# Substitutions in a nanobody against a Thermosipho HesA/MoeB/ThiF family protein

The target was a HesA/MoeB/ThiF family protein from Thermosipho: MIFDCLDNIEGRLILDDLSHKLNIPLIHGAVERFFGQITVILPNVTKSLLNILKGYVFPTTPQVFPPAVLITASFQVLEAIKILSGNLEDALVNKLLFFDLQDNYFETIRI

The starting nanobody binder, numbered sequentially along its chain, was: QVQLVESGGGLVQAGGSLRLSCAASERISRFNLMGWFRQAPGKEREFVAAINLRDGSTDYADSVKGRFTISRDNNKNTISLQMNSLKPEDTAVYYCAAVRLFSSYFTPDDIQHWGQGTQVTVSS

A model of the two together, with the target as the first chain:
Amino acid sequence: MIFDCLDNIEGRLILDDLSHKLNIPLIHGAVERFFGQITVILPNVTKSLLNILKGYVFPTTPQVFPPAVLITASFQVLEAIKILSGNLEDALVNKLLFFDLQDNYFETIRI
Amino acid sequence: QVQLVESGGGLVQAGGSLRLSCAASERISRFNLMGWFRQAPGKEREFVAAINLRDGSTDYADSVKGRFTISRDNNKNTISLQMNSLKPEDTAVYYCAAVRLFSSYFTPDDIQHWGQGTQVTVSS
Repeated sequence: MIFDCLDNIEGRLILDDLSHKLNIPLIHGAVERFFGQITVILPNVTKSLLNILKGYVFPTTPQVFPPAVLITASFQVLEAIKILSGNLEDALVNKLLFFDLQDNYFETIRI
Repeated sequence: QVQLVESGGGLVQAGGSLRLSCAASERISRFNLMGWFRQAPGKEREFVAAINLRDGSTDYADSVKGRFTISRDNNKNTISLQMNSLKPEDTAVYYCAAVRLFSSYFTPDDIQHWGQGTQVTVSS
């Protein structure tokens, strides 16, 4: 199982390629100030991380907001637990959790 | 669930102008991109214009460059499309579209949120 804790697109695409080559799950997380997203990449089952992030320009100097980082990391651990405990149906498979902490907005998007 | 509501459509003579507006039910800063697609009868939805809500940069389809201008108003949670020098081939239903942050692909398959559409008819 791979956890995406990176802050750049180049590293994320390397992780995506490794996940597919090794046929292992990749738990994606990204943050930008008050925003975050989480999804699970399963080779040959879900869209690849490349497809999800295609062309997105991440800031060269990331704005770190610790609550968003901690919440994203916590959701990533929860997804890993769901997968390892055999509860894949509860995981973010072909779904993406988006949040905005400014007013506690959370949304699950089908992808 | 966010809702996108278009307004400003109608009937106009060739060479005329219209201004479309799209109101979001939430702050538009939650989106990476917002913009406009259009669909003429019997055709697929085609890209018209987009604005990046983080930096204000814009992009246009070649067929509308120099005639259409997309803009935003963060205080009203709206984007607008000023359409000048309208032609009969601009006749279509115009749809507002949006994608959340971390998504940058602005195609019908990648669009997460759509409006209901507003009809624009340009008579010759």

All structures and changes in binding were predicted, not measured.

## Round 1: serine 29 to isoleucine, aspartate 110 to glutamine

With Ile29 in CDR1 and Gln110 in CDR3, the binder ranked worse than the start. Its Ser29 had only grazed target Phe35, and its Asp110 target Lys47. The variant could not be placed reliably, so the cause remained unclear.

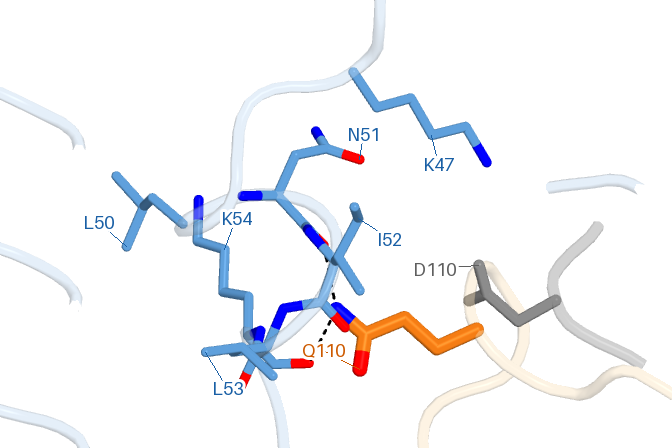
Aspartate 110 to glutamine near target Lys47 and Lys54, with the old side chain gray, the new one orange and target residues blue. The close-ups each come from a single predicted structure, whose polar contacts are dashed; the discussion ignores those that don't recur across predictions.

## Round 2: serine 103 to leucine, tyrosine 105 to threonine

These CDR3 substitutions were expected to help and were carried forward. Binder Ser103 had brushed target Ile52 and Tyr56; leucine also reached lightly to target Gln37, Leu96 and Ile109, perhaps suiting that largely nonpolar patch. Binder Thr105 gave up the tyrosine's hydrogen bond and packing with target Lys54.

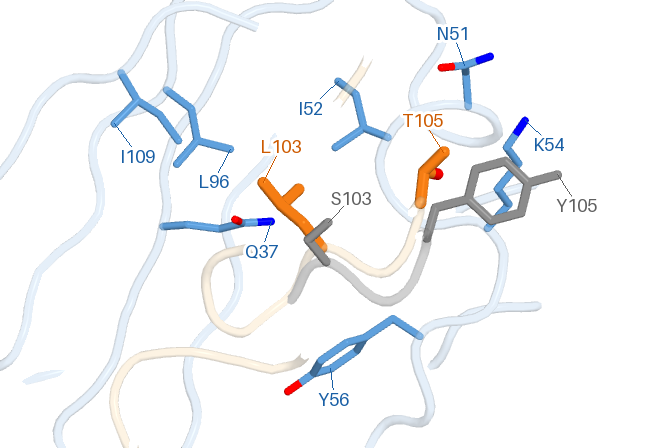
Serine 103 to leucine and tyrosine 105 to threonine, with target Ile52, Lys54, Tyr56 and Leu96.

## Round 3: aspartate 110 to leucine

Leu110 made the binder far less likely to bind, by the model. In the best design so far, binder Asp110 formed a salt bridge with target Lys47. Leucine instead lay against target Ile52 and Ile111, and the binder shifted. The new packing apparently could not replace the charge pair.

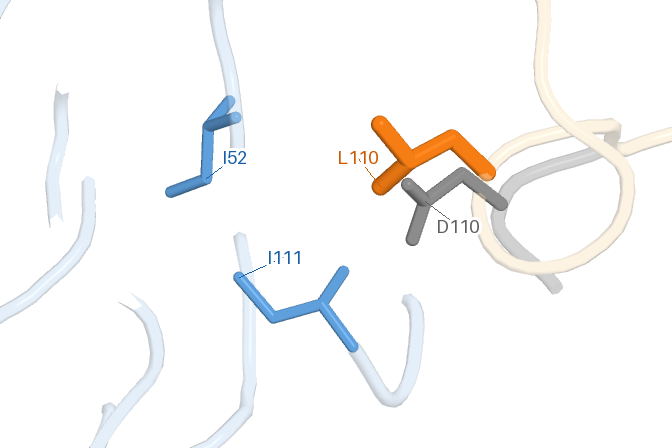
Aspartate 110 to leucine beside target Ile52 and Ile111, with the old binder laid onto the new pose.

## Round 4: arginine 30 to tryptophan, serine 104 to isoleucine

This pair was predicted to impair binding severely, and no dependable complex emerged. Binder Arg30 had formed salt bridges with target Asp100 and Asp103, while binder Ser104 hydrogen-bonded to the target backbone at Lys54 and Tyr56. Losing either the charge or the small polar side chain could have been responsible.

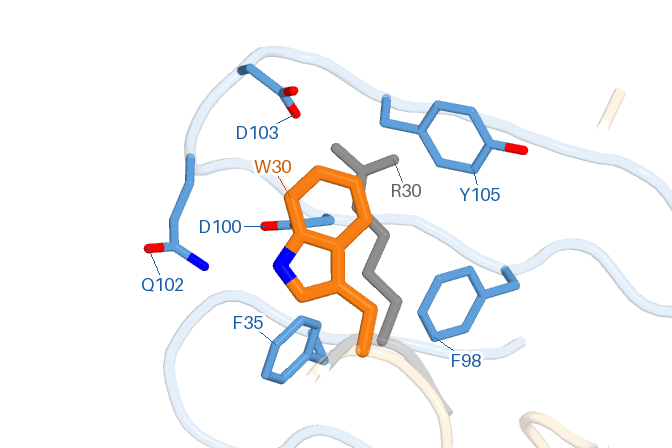
Arginine 30 to tryptophan near target Asp100 and Asp103, with the variant laid onto the earlier pose.

## Round 5: arginine 100 to lysine, phenylalanine 102 to tyrosine

The binder with Lys100 and Tyr102 in CDR3 ranked far worse, and its placement was uncertain. Its Arg100 had paired with target Glu107, and its Phe102 had nestled among target Ala30, Val31, Glu32, Phe35, Gly36, Gln37, Tyr56 and Phe98. That pocket may have lacked room for a hydroxyl, though neither substitution was tested alone.

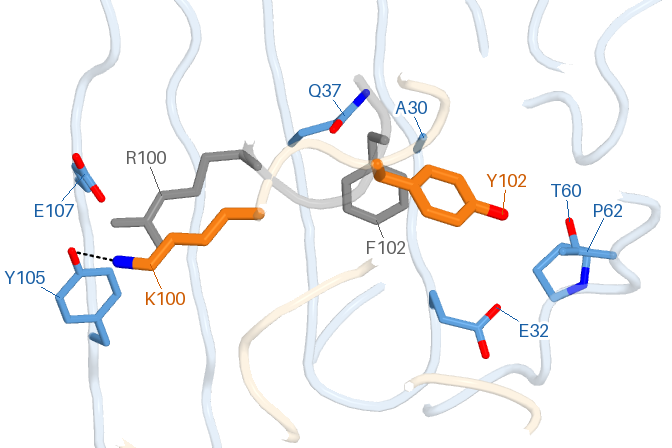
Arginine 100 to lysine and phenylalanine 102 to tyrosine, with target Ala30, Gln37 and Glu107.

## Round 6: phenylalanine 102 to isoleucine, threonine 105 to asparagine

Together these were expected to hurt badly. Binder Thr105 had only skimmed target Asn51 and Lys54, making the lost ring of binder Phe102 the more obvious suspect, but there was no trustworthy structure to check.

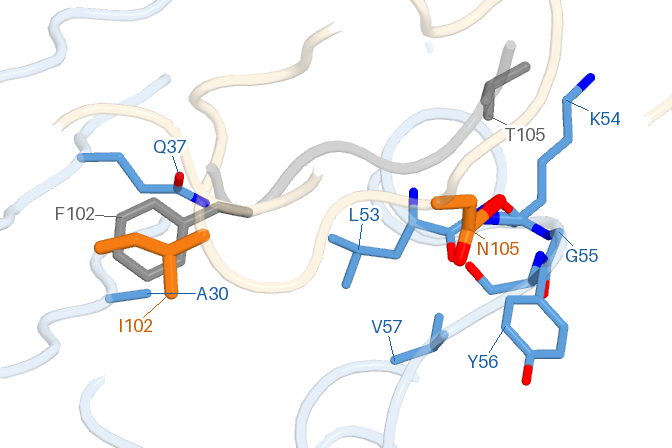
Phenylalanine 102 to isoleucine and threonine 105 to asparagine, with target Gln37, Lys54 and Tyr56.

## Round 7: arginine 100 to lysine, phenylalanine 102 to isoleucine

This combination ranked worse than the best design so far. Binder Lys100 kept arginine's contacts, including the salt bridge to target Glu107. Binder Ile102 stayed in the pocket but lost target Glu32, Tyr56 and Phe98 as the binder moved, suggesting an incomplete fit. The contacts did not explain why isoleucine fared less badly here than in round 6.

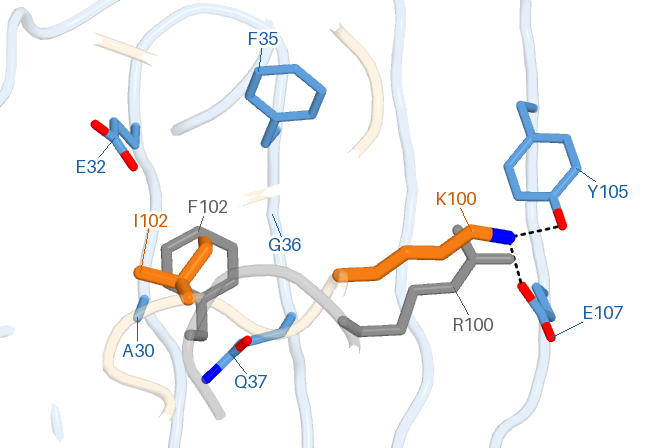
Arginine 100 to lysine and phenylalanine 102 to isoleucine, with target Phe35, Gln37 and Glu107.

## Round 8: leucine 103 to isoleucine, threonine 105 to histidine

By the model, this variant was less likely to bind. Binder Ile103 settled against target Leu53 and Lys54 in place of leucine's light, scattered contacts, and binder His105 hardly reached target Lys54. Binder Asn32 and Arg54 both let go of target Tyr56, which may have outweighed the new packing.

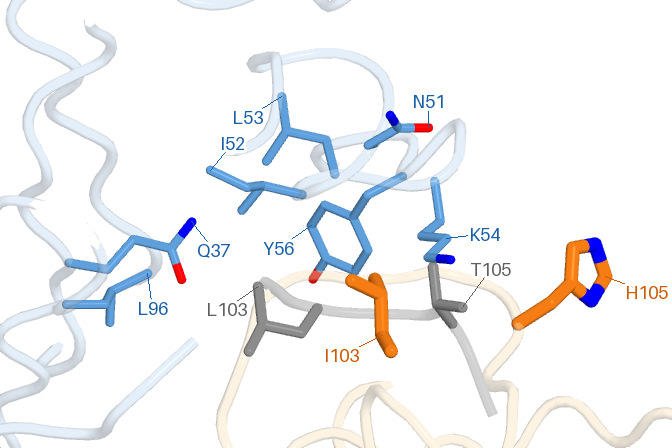
Leucine 103 to isoleucine and threonine 105 to histidine, with target Leu53, Lys54 and Tyr56.

## Round 9: arginine 27 to lysine, asparagine 32 to aspartate

These CDR1 substitutions were predicted to impair binding greatly, leaving no reliable pose. Binder Arg27 had paired with target Asp100 and Asp103, and binder Asn32 had rested on target Tyr56. Lysine may have bridged the carboxylates less well, or the added acid may have suited this acidic region poorly.

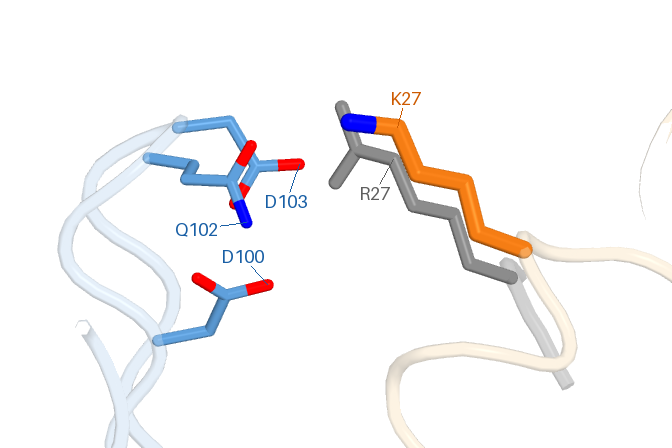
Arginine 27 to lysine, with target Asp100, Gln102 and Asp103.

## Round 10: glutamate 26 to tryptophan, histidine 113 to lysine

With Trp26 in CDR1 and Lys113 in CDR3, the binder ranked far worse and could not be positioned with confidence. Its Glu26 had merely brushed target Tyr105, and its His113 target Glu107 and Ile109. Such faint contacts did not account for the drop.

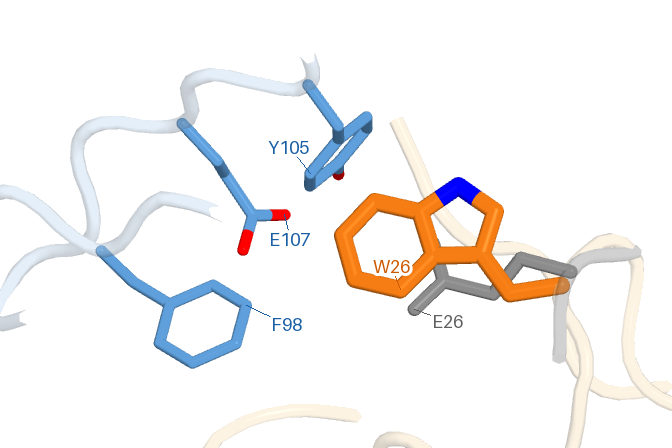
Glutamate 26 to tryptophan near target Phe98, Tyr105 and Glu107, with the variant laid onto the earlier pose.

## Round 11: leucine 101 to proline, proline 108 to aspartate

This CDR3 pair was predicted to improve binding and was kept. Binder Pro101 retained leucine's contact with target Phe35 and added target Phe98, while binder Phe102 gained a backbone hydrogen bond to target Tyr56. Proline may have steadied the loop. Binder position 108 made no lasting contact before or after, but could also have influenced loop shape.

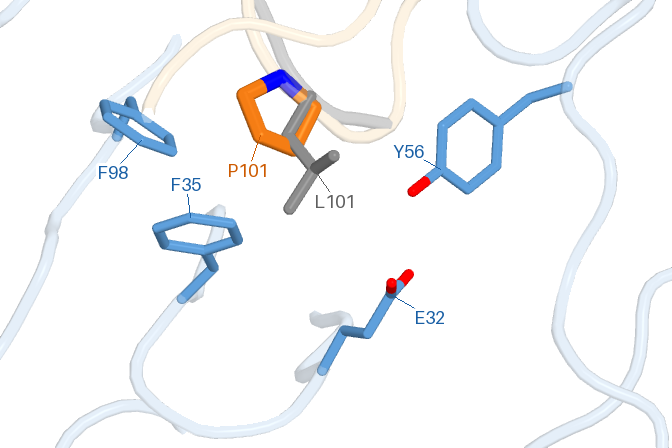
Leucine 101 to proline, with target Phe35, Tyr56 and Phe98.

## Round 12: arginine 100 to histidine, proline 101 to glutamate

These neighbouring substitutions were expected to hurt greatly. Binder His100 preserved the packing but traded the salt bridge to target Glu107 for a hydrogen bond, and lost the hydrogen bond to target Tyr105. Binder Glu101 left target Phe35 and Phe98 for Leu96, plausibly because a carboxylate suits aromatic surfaces poorly.

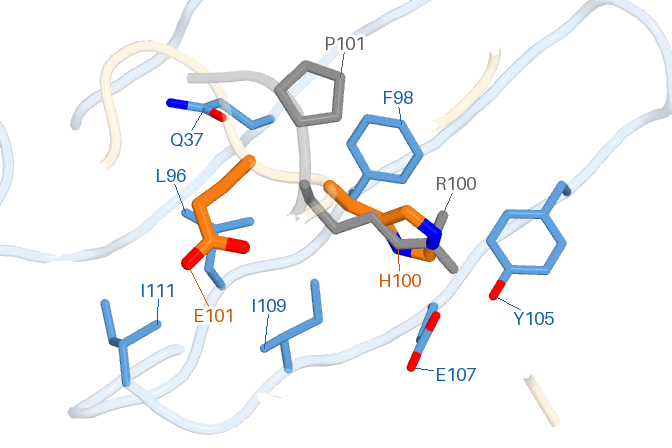
Arginine 100 to histidine and proline 101 to glutamate, with target Leu96, Phe98 and Glu107.

## Round 13: arginine 100 to phenylalanine

Phe100 left the binder less likely to bind, by the model. The ring covered target Phe98, Tyr105, Glu107 and Ile109, but offered neither arginine's salt bridge nor its hydrogen bond. Packing alone therefore seemed to supply only part of what this site favored.

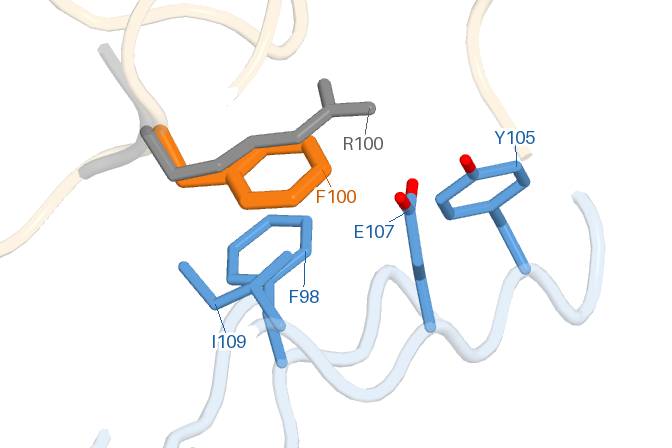
Arginine 100 to phenylalanine, with target Phe98, Tyr105, Glu107 and Ile109.

## Round 14: phenylalanine 102 to leucine

This single substitution ranked far worse. Binder Leu102 held part of the pocket but lost target Gly36, Tyr56 and Phe58, and the binder shifted. As with isoleucine, a smaller aliphatic group apparently could not stand in for the flat ring.

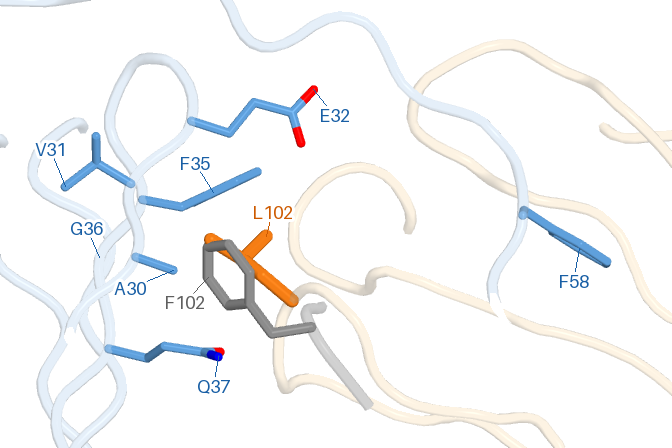
Phenylalanine 102 to leucine, with target Phe35, Gly36, Gln37 and Phe58.

## Round 15: leucine 103 to serine

Restoring the binder's original Ser103 was predicted to impair binding. The light contacts with target Gln37 and Leu96 disappeared, as did the backbone hydrogen bond between binder Phe102 and target Tyr56. This suggested that leucine had contributed to the gain in round 2.

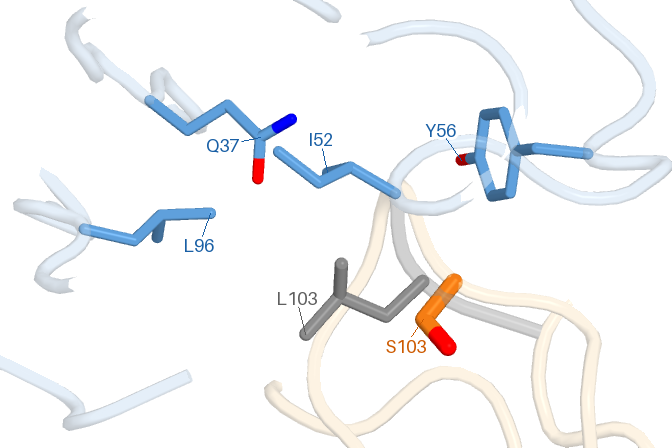
Leucine 103 to serine, with target Gln37, Ile52, Tyr56 and Leu96.

## Round 16: glutamine 112 to phenylalanine

With Phe112 in CDR3, the binder ranked better and became the best design so far. Glutamine had leaned on target Ile109; the ring spanned target Ile109 and Ile111, probably a better match for these nonpolar side chains. Binder Asp110 also gained a salt bridge to target Lys54, and binder Ser104 moved its hydrogen bonding to the backbone of target Leu53.

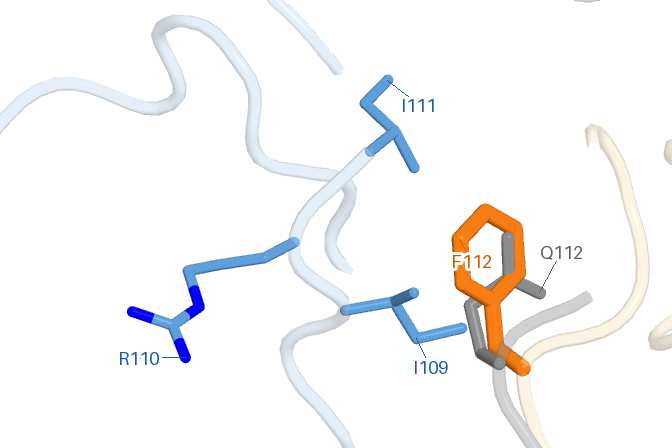
Glutamine 112 to phenylalanine, with target Ile109, Arg110 and Ile111.

## Round 17: arginine 100 to isoleucine

Binder Ile100 was expected to hurt severely. It touched target Phe98 and Ile109 but lost the polar links to target Tyr105 and Glu107. The pose changed, and binder Pro101 came away from target Phe35 and Phe98. Lacking both arginine's charge and phenylalanine's broad surface may have made isoleucine especially costly.

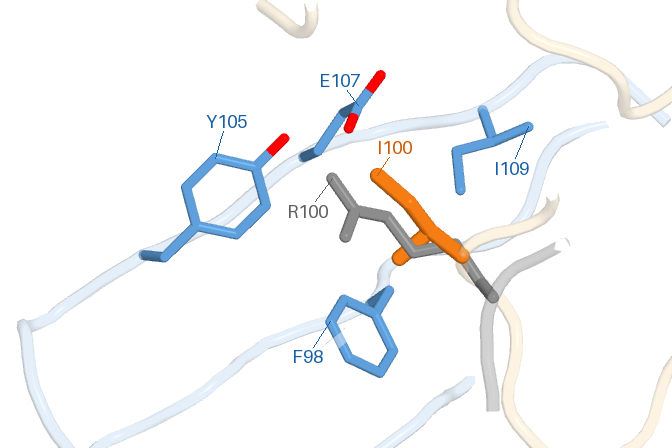
Arginine 100 to isoleucine, with target Phe98, Tyr105, Glu107 and Ile109.

## The overall best design

The design from round 16 ranked far better than the start and had a confidently predicted interface. It carried Pro101, Leu103, Thr105, Asp108 and Phe112, all in CDR3.

Its sequence was: QVQLVESGGGLVQAGGSLRLSCAASERISRFNLMGWFRQAPGKEREFVAAINLRDGSTDYADSVKGRFTISRDNNKNTISLQMNSLKPEDTAVYYCAAVRPFLSTFTDDDIFHWGQGTQVTVSS

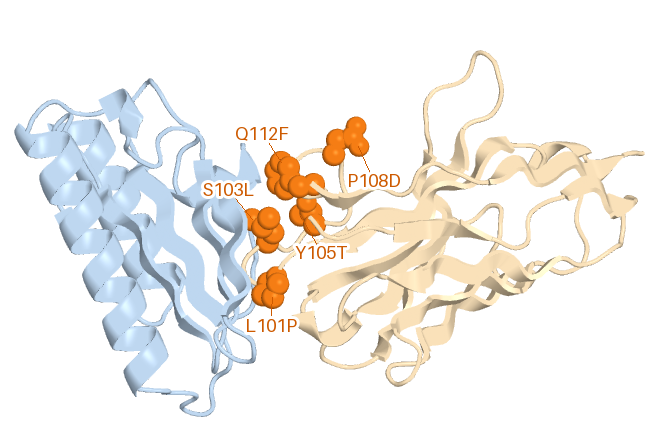
The whole final complex, with the target pale blue, the binder pale orange and side chains that differ from the start as orange spheres.

## What this target wants from a binder

The predictions favored phenylalanine at binder position 102, in the pocket around target Phe35, Gln37 and Tyr56, and arginine at binder position 100, combining packing with a salt bridge to target Glu107. Nonpolar support came from binder Leu103, Phe112 and Pro101, although the proline arrived together with Asp108.

Around this core, the favored design matched charges: binder Arg30 with target Asp100 and Asp103, binder Arg54 in CDR2 (never varied) with target Glu32, and binder Asp110 with a target lysine. The binder's small, polar Ser104 hydrogen-bonded to the target backbone.

The predictions argued against smaller aliphatic residues at binder position 102, and against trading the charges of binder Arg100 or Asp110 for hydrophobic bulk. Every variant with an altered CDR1 also ranked worse, though each carried two substitutions that could not be judged separately.